Student: What is the starting design, and how does it sit on its target?

Tutor: It is a nanobody with no reliably placed pose on its target, an NADH:ubiquinone oxidoreductase from Pseudomonadaceae. All structures and binding effects here are computer predictions, not measurements.

Student: The target sequence is: MRTIRYALILVPFFLLANNPAFAGACLIESDDDQLPIRLCQQNMTIPDNLFHDSFCQPQIPERSFSITEVESCPAGAYGVCVGARTEGVGYQQSIYYYSDADDAKYLQVYCEDVSDGEWQVPAQ

The starting binder is: QVQLVESGGGLVQPGGRLRLSCAASGFTSNPFVMQWYRQSPGTERELVAAINLGNTVLDYGDSVKGRFTISRDNAKTTVYLEMNSLKPEDTATYYCSALHEYIFYWGRGTQVTVSS

Predicted complex (target, then binder):
Amino acid sequence: MRTIRYALILVPFFLLANNPAFAGACLIESDDDQLPIRLCQQNMTIPDNLFHDSFCQPQIPERSFSITEVESCPAGAYGVCVGARTEGVGYQQSIYYYSDADDAKYLQVYCEDVSDGEWQVPAQ
Amino acid sequence: QVQLVESGGGLVQPGGRLRLSCAASGFTSNPFVMQWYRQSPGTERELVAAINLGNTVLDYGDSVKGRFTISRDNAKTTVYLEMNSLKPEDTATYYCSALHEYIFYWGRGTQVTVSS
Repeated sequence: MRTIRYALILVPFFLLANNPAFAGACLIESDDDQLPIRLCQQNMTIPDNLFHDSFCQPQIPERSFSITEVESCPAGAYGVCVGARTEGVGYQQSIYYYSDADDAKYLQVYCEDVSDGEWQVPAQ
Repeated sequence: QVQLVESGGGLVQPGGRLRLSCAASGFTSNPFVMQWYRQSPGTERELVAAINLGNTVLDYGDSVKGRFTISRDNAKTTVYLEMNSLKPEDTATYYCSALHEYIFYWGRGTQVTVSS
């Protein structure tokens, strides 16, 4: 009787699937391999229920995508819009971009000129 | 609700012309940037052209510069691509995309085939 309970000791890896109900971020990914979308919204100042109910709900017609709640956005972003604001409100979030790095220059202009955020390129 | 629909693709002979259109609907305001990308089987996606809200052209891909012209009509929320002097290498699926509220939205594409 060896080892079976040993595999169950790796249960900490199942923490990746645990309930992050309070996680301050949401990861948004499309199912479409030809036109992938992968970005993450990191909450900064938005009340938790409002963040999940209204801000983490992008509407992308004719596409399937998933929204995963996480505590913080994963590493590997090619650019981050820090402190992006929504029009007419003072709430802020940071937007982490992972797909389509050729879009960075347009996202930077949007970030700084429209969202009042600060564009940052993470060290890597 | 947001939708981008490309049209105007088809089969054309080398040296020919096409005009692509992309009608955007469901947006609460005109998109900040609109773009054309293209992709052929076995190749990476390539930027063709980009234009901002004020009708200033932001970019042309090196392979299409001087032959293609992007423009937009904000009253119709539509972006156009005038394609001249078409070559077999221009054969691809052409996709419209639009930046609205920090997300790029994409259409389903329209096929352009340049062949004898």

How are candidates judged?

Tutor: Each is built from and compared with the reference, the best design so far. Changes are always to the binder, and numbering is sequential along each chain, not by an antibody scheme.

Student: What about F to M at position 32 in CDR1, with Y to I at position 102 in CDR3?

Tutor: Without a pose, neither old residue has known partners. The pair is predicted to be harmful. The candidate is also unplaced, so contacts offer no explanation.

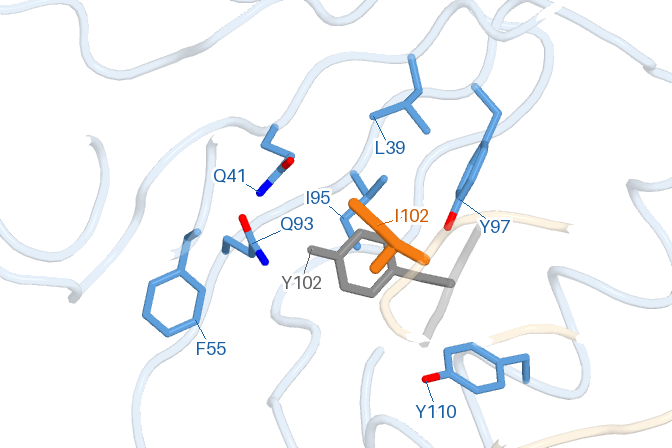
Y to I at position 102 near target Y97 and Y110, with the old side chain gray, the new orange and target residues blue. Throughout, dashed lines are the polar contacts of just the one model drawn; the text follows the consensus of the predictions, so the two can differ.

Student: And N to G at position 55 in CDR2, E to Q at position 101 and Y to P at position 102?

Tutor: Again there are no established contacts. This is expected to be a weaker binder, and its position remains uncertain.

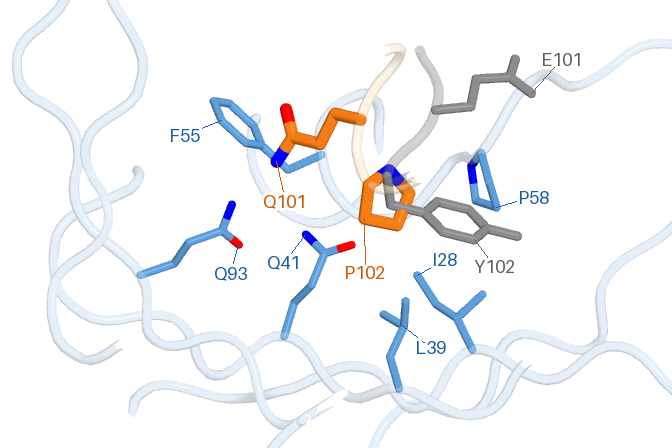
The changes at 101 and 102 near target L39 and F55, with the old binder overlaid on the new pose.

Student: Suppose we take T to P at position 28, V to I at position 33 and E to Q at position 101?

Tutor: None has a known partner. The set is predicted to be harmless, but no clear pose emerges and the start remains the reference.

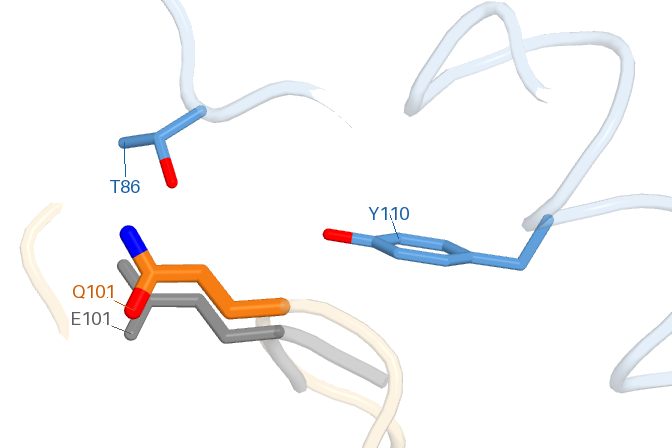
E to Q at position 101 near target T86 and Y110.

Student: How about F to V at position 32, Q to K at position 35 and F to H at position 104?

Tutor: Their original contacts are unknown too. The result is a predicted loss, with no dependable structure to explain it.

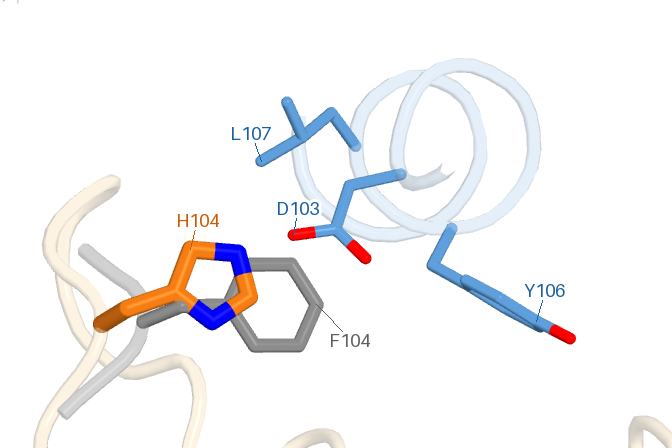
F to H at position 104 near target D103, Y106 and L107.

Student: What of Y to D at position 102 with I to F at position 103?

Tutor: Neither CDR3 residue has a defined partner beforehand. The candidate is far superior by the score and becomes the reference. A pose appears: binder D102 rests against target I95 and Y110 and hydrogen-bonds to S115 and, through backbone, Y97. Binder F103 meets target L39 and I60. Its ring plausibly anchors the loop on that hydrophobic patch, though either change could be responsible.

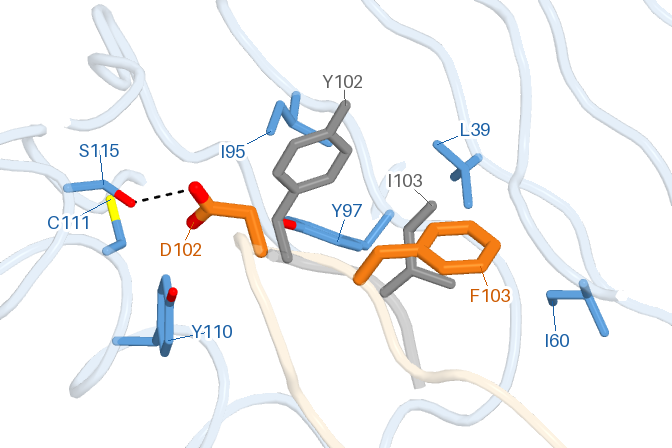
The changes at 102 and 103 among target L39, I60, Y97 and Y110.

Student: What does D to R at position 59 do?

Tutor: In CDR2, D59 forms a salt bridge with target K105. Replacing it brings a large predicted loss. The pose becomes uncertain, probably because an attractive charge pair turns repulsive.

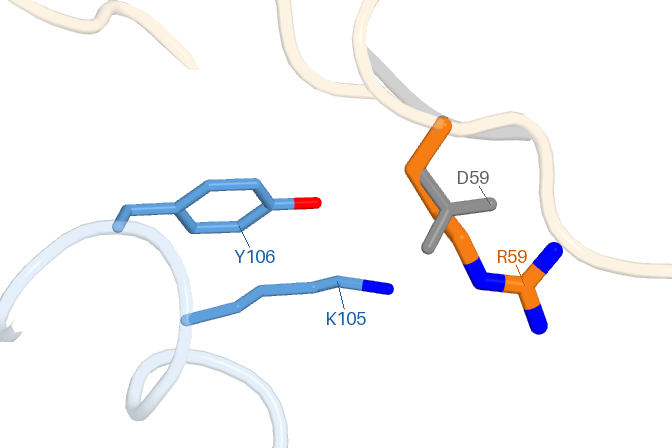
D to R at position 59, overlaid on the earlier pose beside target K105 and Y106.

Student: And A to L at position 50?

Tutor: This CDR2 alanine lies against target Y106. Leucine is predicted to be very harmful. The binder is no longer reliably placed, suggesting too little room for the larger side chain.

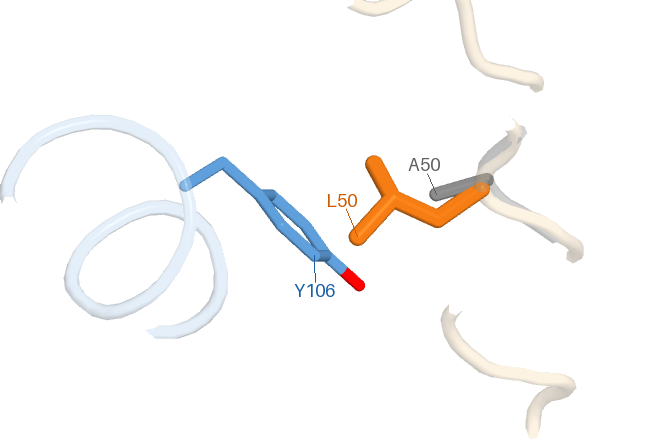
A to L at position 50, overlaid on the earlier pose beside target Y106.

Student: What about Q to R at position 35?

Tutor: Q35, in CDR1, hydrogen-bonds to target D103. The candidate is expected to be a much stronger binder and becomes the reference. R35 forms a salt bridge with D103 and lies against target Y106, so its charge and length probably both help. The pose shifts, adding hydrogen bonds from binder V2, D59 and D102 to target R63, Y106 and Y97, respectively. Binder Y37 leaves target D103, and binder R45 leaves target L35.

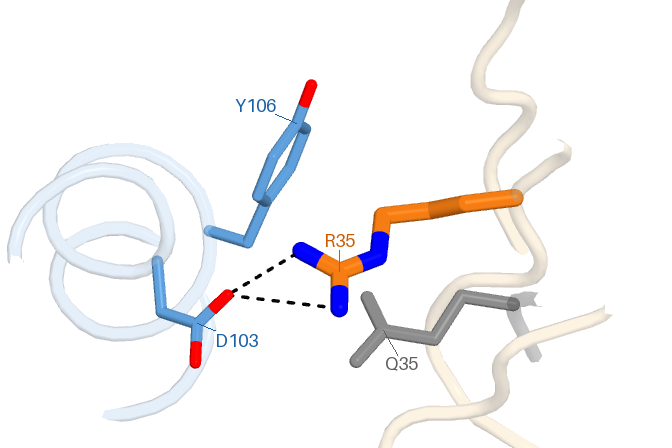
Q to R at position 35 beside target D103 and Y106.

Student: Take L to N at position 53, L to F at position 58 and D to G at position 102. What happens?

Tutor: L53 has no consistent partner, L58 touches target Y106, and D102 hydrogen-bonds to target Y97 and rests on Y110. This is a predicted gain, and all three changes join the reference. N53 stays free, F58 spans target Y106 and V109, and G102 makes a backbone hydrogen bond to target Y110. Binder L99 and F103 lose target L107 and L35, respectively. The broader ring or a more flexible loop may help, but their effects cannot be separated.

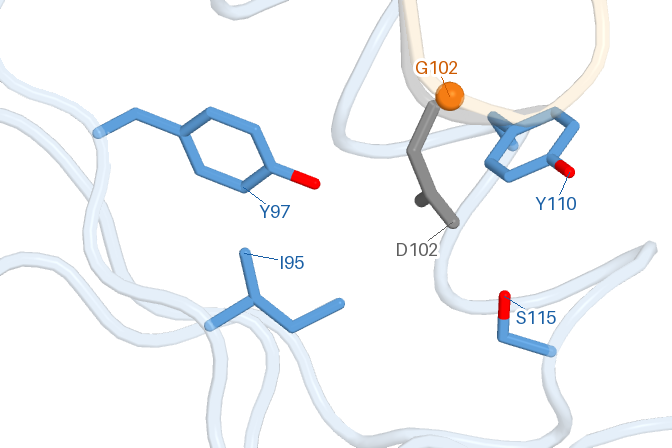
D to G at position 102 near target Y97 and Y110.

Student: How about A to V at position 50, F to V at position 104 and Y to I at position 105?

Tutor: A50 touches target Y106, F104 sits against target D103, Y106 and L107, and Y105 meets target L35. The candidate is far inferior by the score. No clear pose survives; crowding at 50 and losing two rings are both plausible causes.

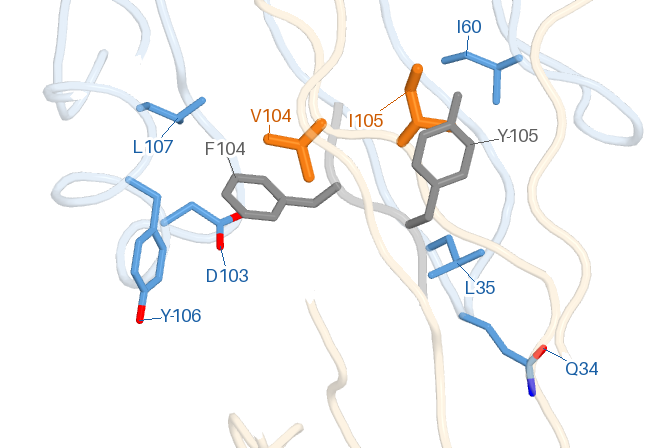
The changes at 104 and 105 near target L35, Y106 and L107.

Student: And R to Y at position 35, A to F at position 50 and Y to L at position 105?

Tutor: R35 pairs with target D103 and, like A50, touches Y106, while Y105 contacts target L35. A much weaker binder is expected. Its placement is unreliable, perhaps because the charge is gone and extra bulk surrounds target Y106.

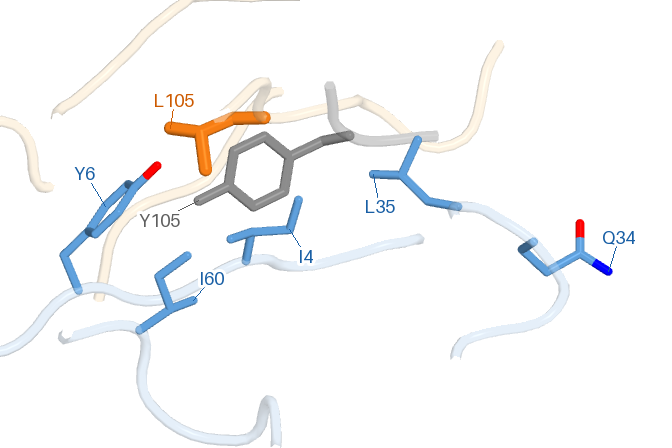
Y to L at position 105 near target Q34, L35 and I60.

Student: What about F to H at position 32, L to F at position 99 and Y to P at position 105?

Tutor: F32 covers target V109, Y110 and V114, L99 touches target Y106 and Y110, and Y105 meets target L35. Together the changes give a large predicted loss. H32 loses V109 and F99 loses Y106, though P105 keeps L35. The backbone hydrogen bonds of binder V2 and G102 vanish, as does binder R108's packing against target Q34. A poorer fit along the helix may contribute.

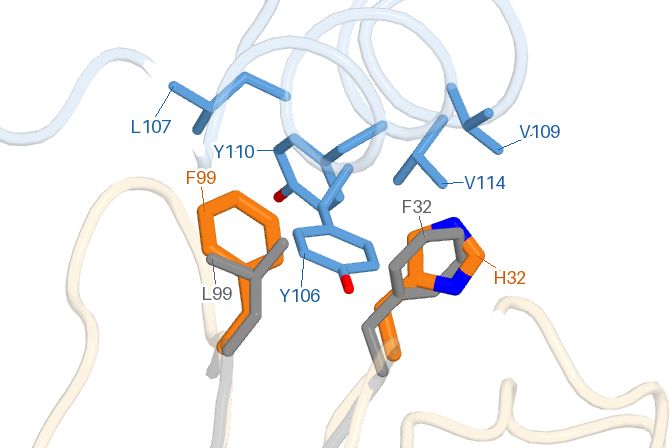
The changes at 32 and 99 beside target Y106, V109, Y110 and V114.

Student: What does R to N at position 35 do?

Tutor: R35 bridges to target D103 and leans on Y106. The change is predicted to be very harmful, and the pose becomes uncertain. Glutamine supported a pose in an earlier design, so the shorter asparagine may lack reach as well as charge.

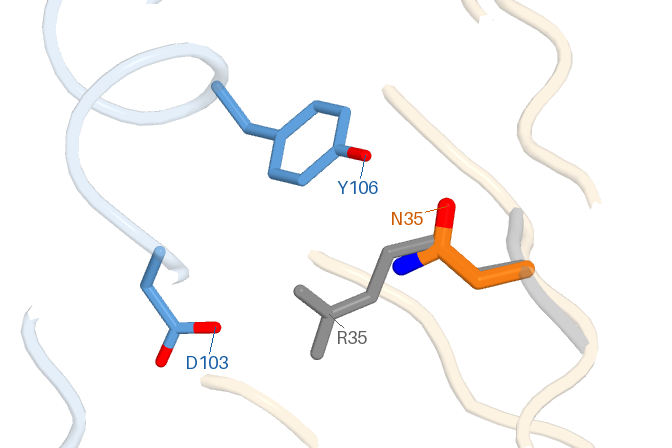
R to N at position 35, overlaid on the earlier pose beside target D103 and Y106.

Student: Suppose we combine A to F at position 50 and G to L at position 102?

Tutor: A50 touches target Y106, and G102 has its backbone hydrogen bond to target Y110. By the score, the pair is far inferior, with no dependable pose. Enlarging 50 could suffice to explain this, so leucine's effect at 102 is unclear.

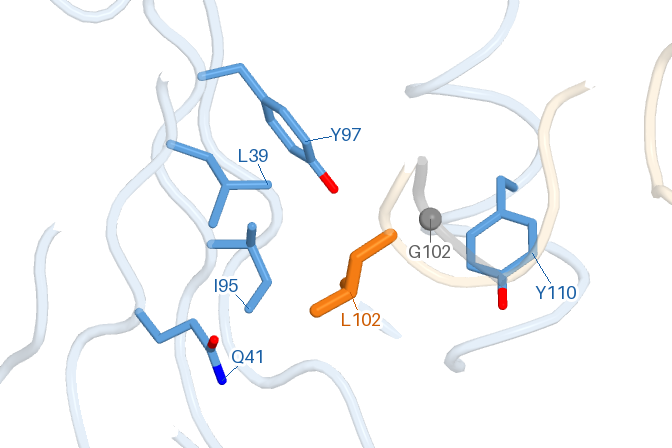
G to L at position 102 near target I95, Y97 and Y110.

Student: And F to V at position 32 with R to W at position 35?

Tutor: F32 lies across target V109, Y110 and V114, while R35 engages target D103 and Y106. The predicted loss is large, and the binder cannot be placed reliably. Tryptophan cannot form the salt bridge, and valine may cover too little of the helix.

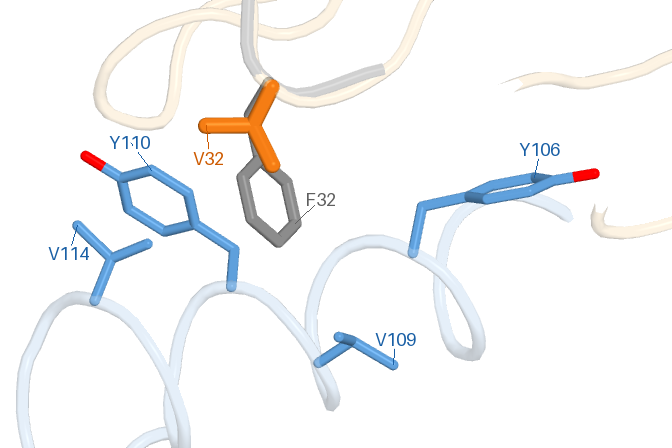
F to V at position 32, overlaid on the earlier pose near target V109, Y110 and V114.

Student: How about D to P at position 59, F to L at position 103 and Y to Q at position 105?

Tutor: D59 pairs with target K105, F103 nestles among target I37, L39, P58 and I60, and Y105 touches target L35. This is expected to be a much weaker binder. P59 has no lasting partner, L103 keeps only L39, and Q105 grazes target I60. The pose shifts, trading contacts elsewhere. The missing salt bridge and thinner hydrophobic packing probably matter.

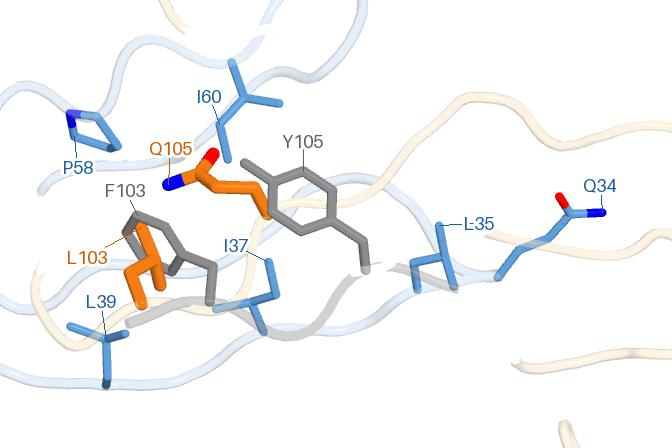
The changes at 103 and 105 near target L35, I37, L39 and I60.

Student: What of E to Y at position 101 with Y to Q at position 105?

Tutor: E101 only brushes target Y110, and Y105 rests on target L35. The pair is predicted to be very harmful. Yet both contacts persist, while binder L99 gains target L107 and binder F103 loses target P58. These small differences do not explain the drop.

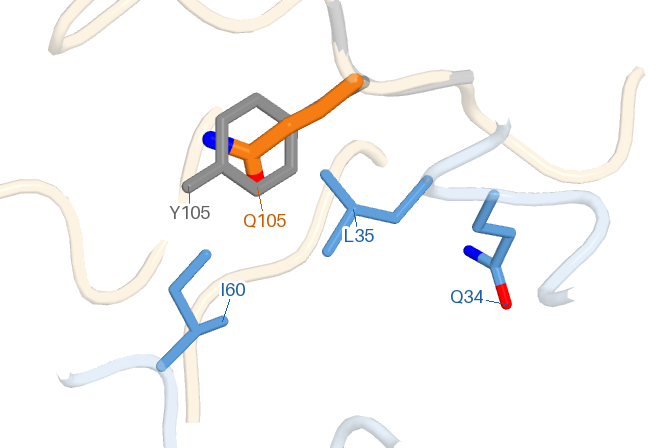
Y to Q at position 105 near target Q34, L35 and I60.

Student: And F to M at position 32, V to I at position 33 and F to Y at position 103?

Tutor: F32 covers target V109, Y110 and V114, V33 touches target Y106, and F103 contacts target I37, L39, P58 and I60. The set is predicted to be harmless but no real gain, so the reference stays. M32 and I33 keep the same partners, while Y103 retains only I37 and I60. Broadly similar size and hydrophobicity probably preserve the fit.

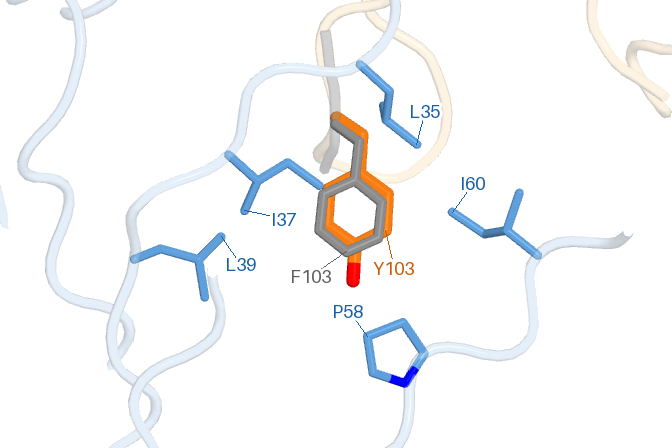
F to Y at position 103 among target I37, L39, P58 and I60.

Student: Which design is best overall?

Tutor: The one carrying R35, N53, F58, G102 and F103. It is far superior to the start by the score, with a confidently modelled interface. Its sequence is: QVQLVESGGGLVQPGGRLRLSCAASGFTSNPFVMRWYRQSPGTERELVAAINNGNTVFDYGDSVKGRFTISRDNAKTTVYLEMNSLKPEDTATYYCSALHEGFFYWGRGTQVTVSS

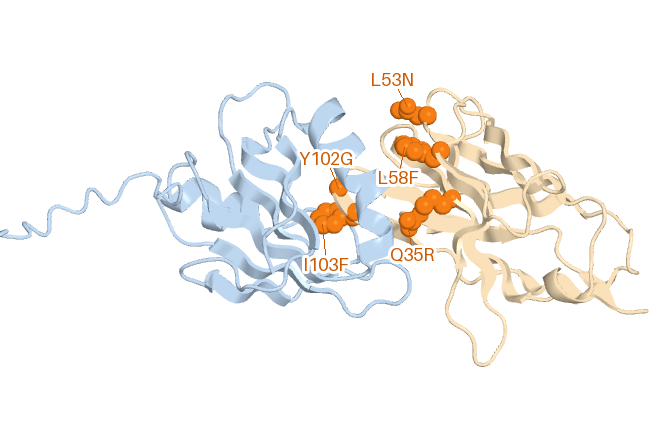
The final complex, target pale blue and binder pale orange, with side chains that differ from the start as orange spheres.

Student: What does this target want from a binder?

Tutor: The predictions favor hydrophobic cover for its helical face around Y106, V109 and Y110, supplied by binder F32, V33, F58, L99 and F104. Single changes give the clearest preferences: a long, positive arginine at binder 35 for target D103, a negative aspartate at 59 for target K105, and a small alanine at 50 against target Y106.

Combined changes suggest, less firmly, an aromatic ring at binder 103 for the patch around target I37 and I60, glycine at 102, phenylalanine or methionine at 32, and keeping Y105 against target L35. Binder framework residues complete the interface, with V2 at target R63 and W106 and R108 at target Q34. Above all, the predictions favor avoiding bulk at 50, a positive charge at 59 and a short, neutral side chain at 35.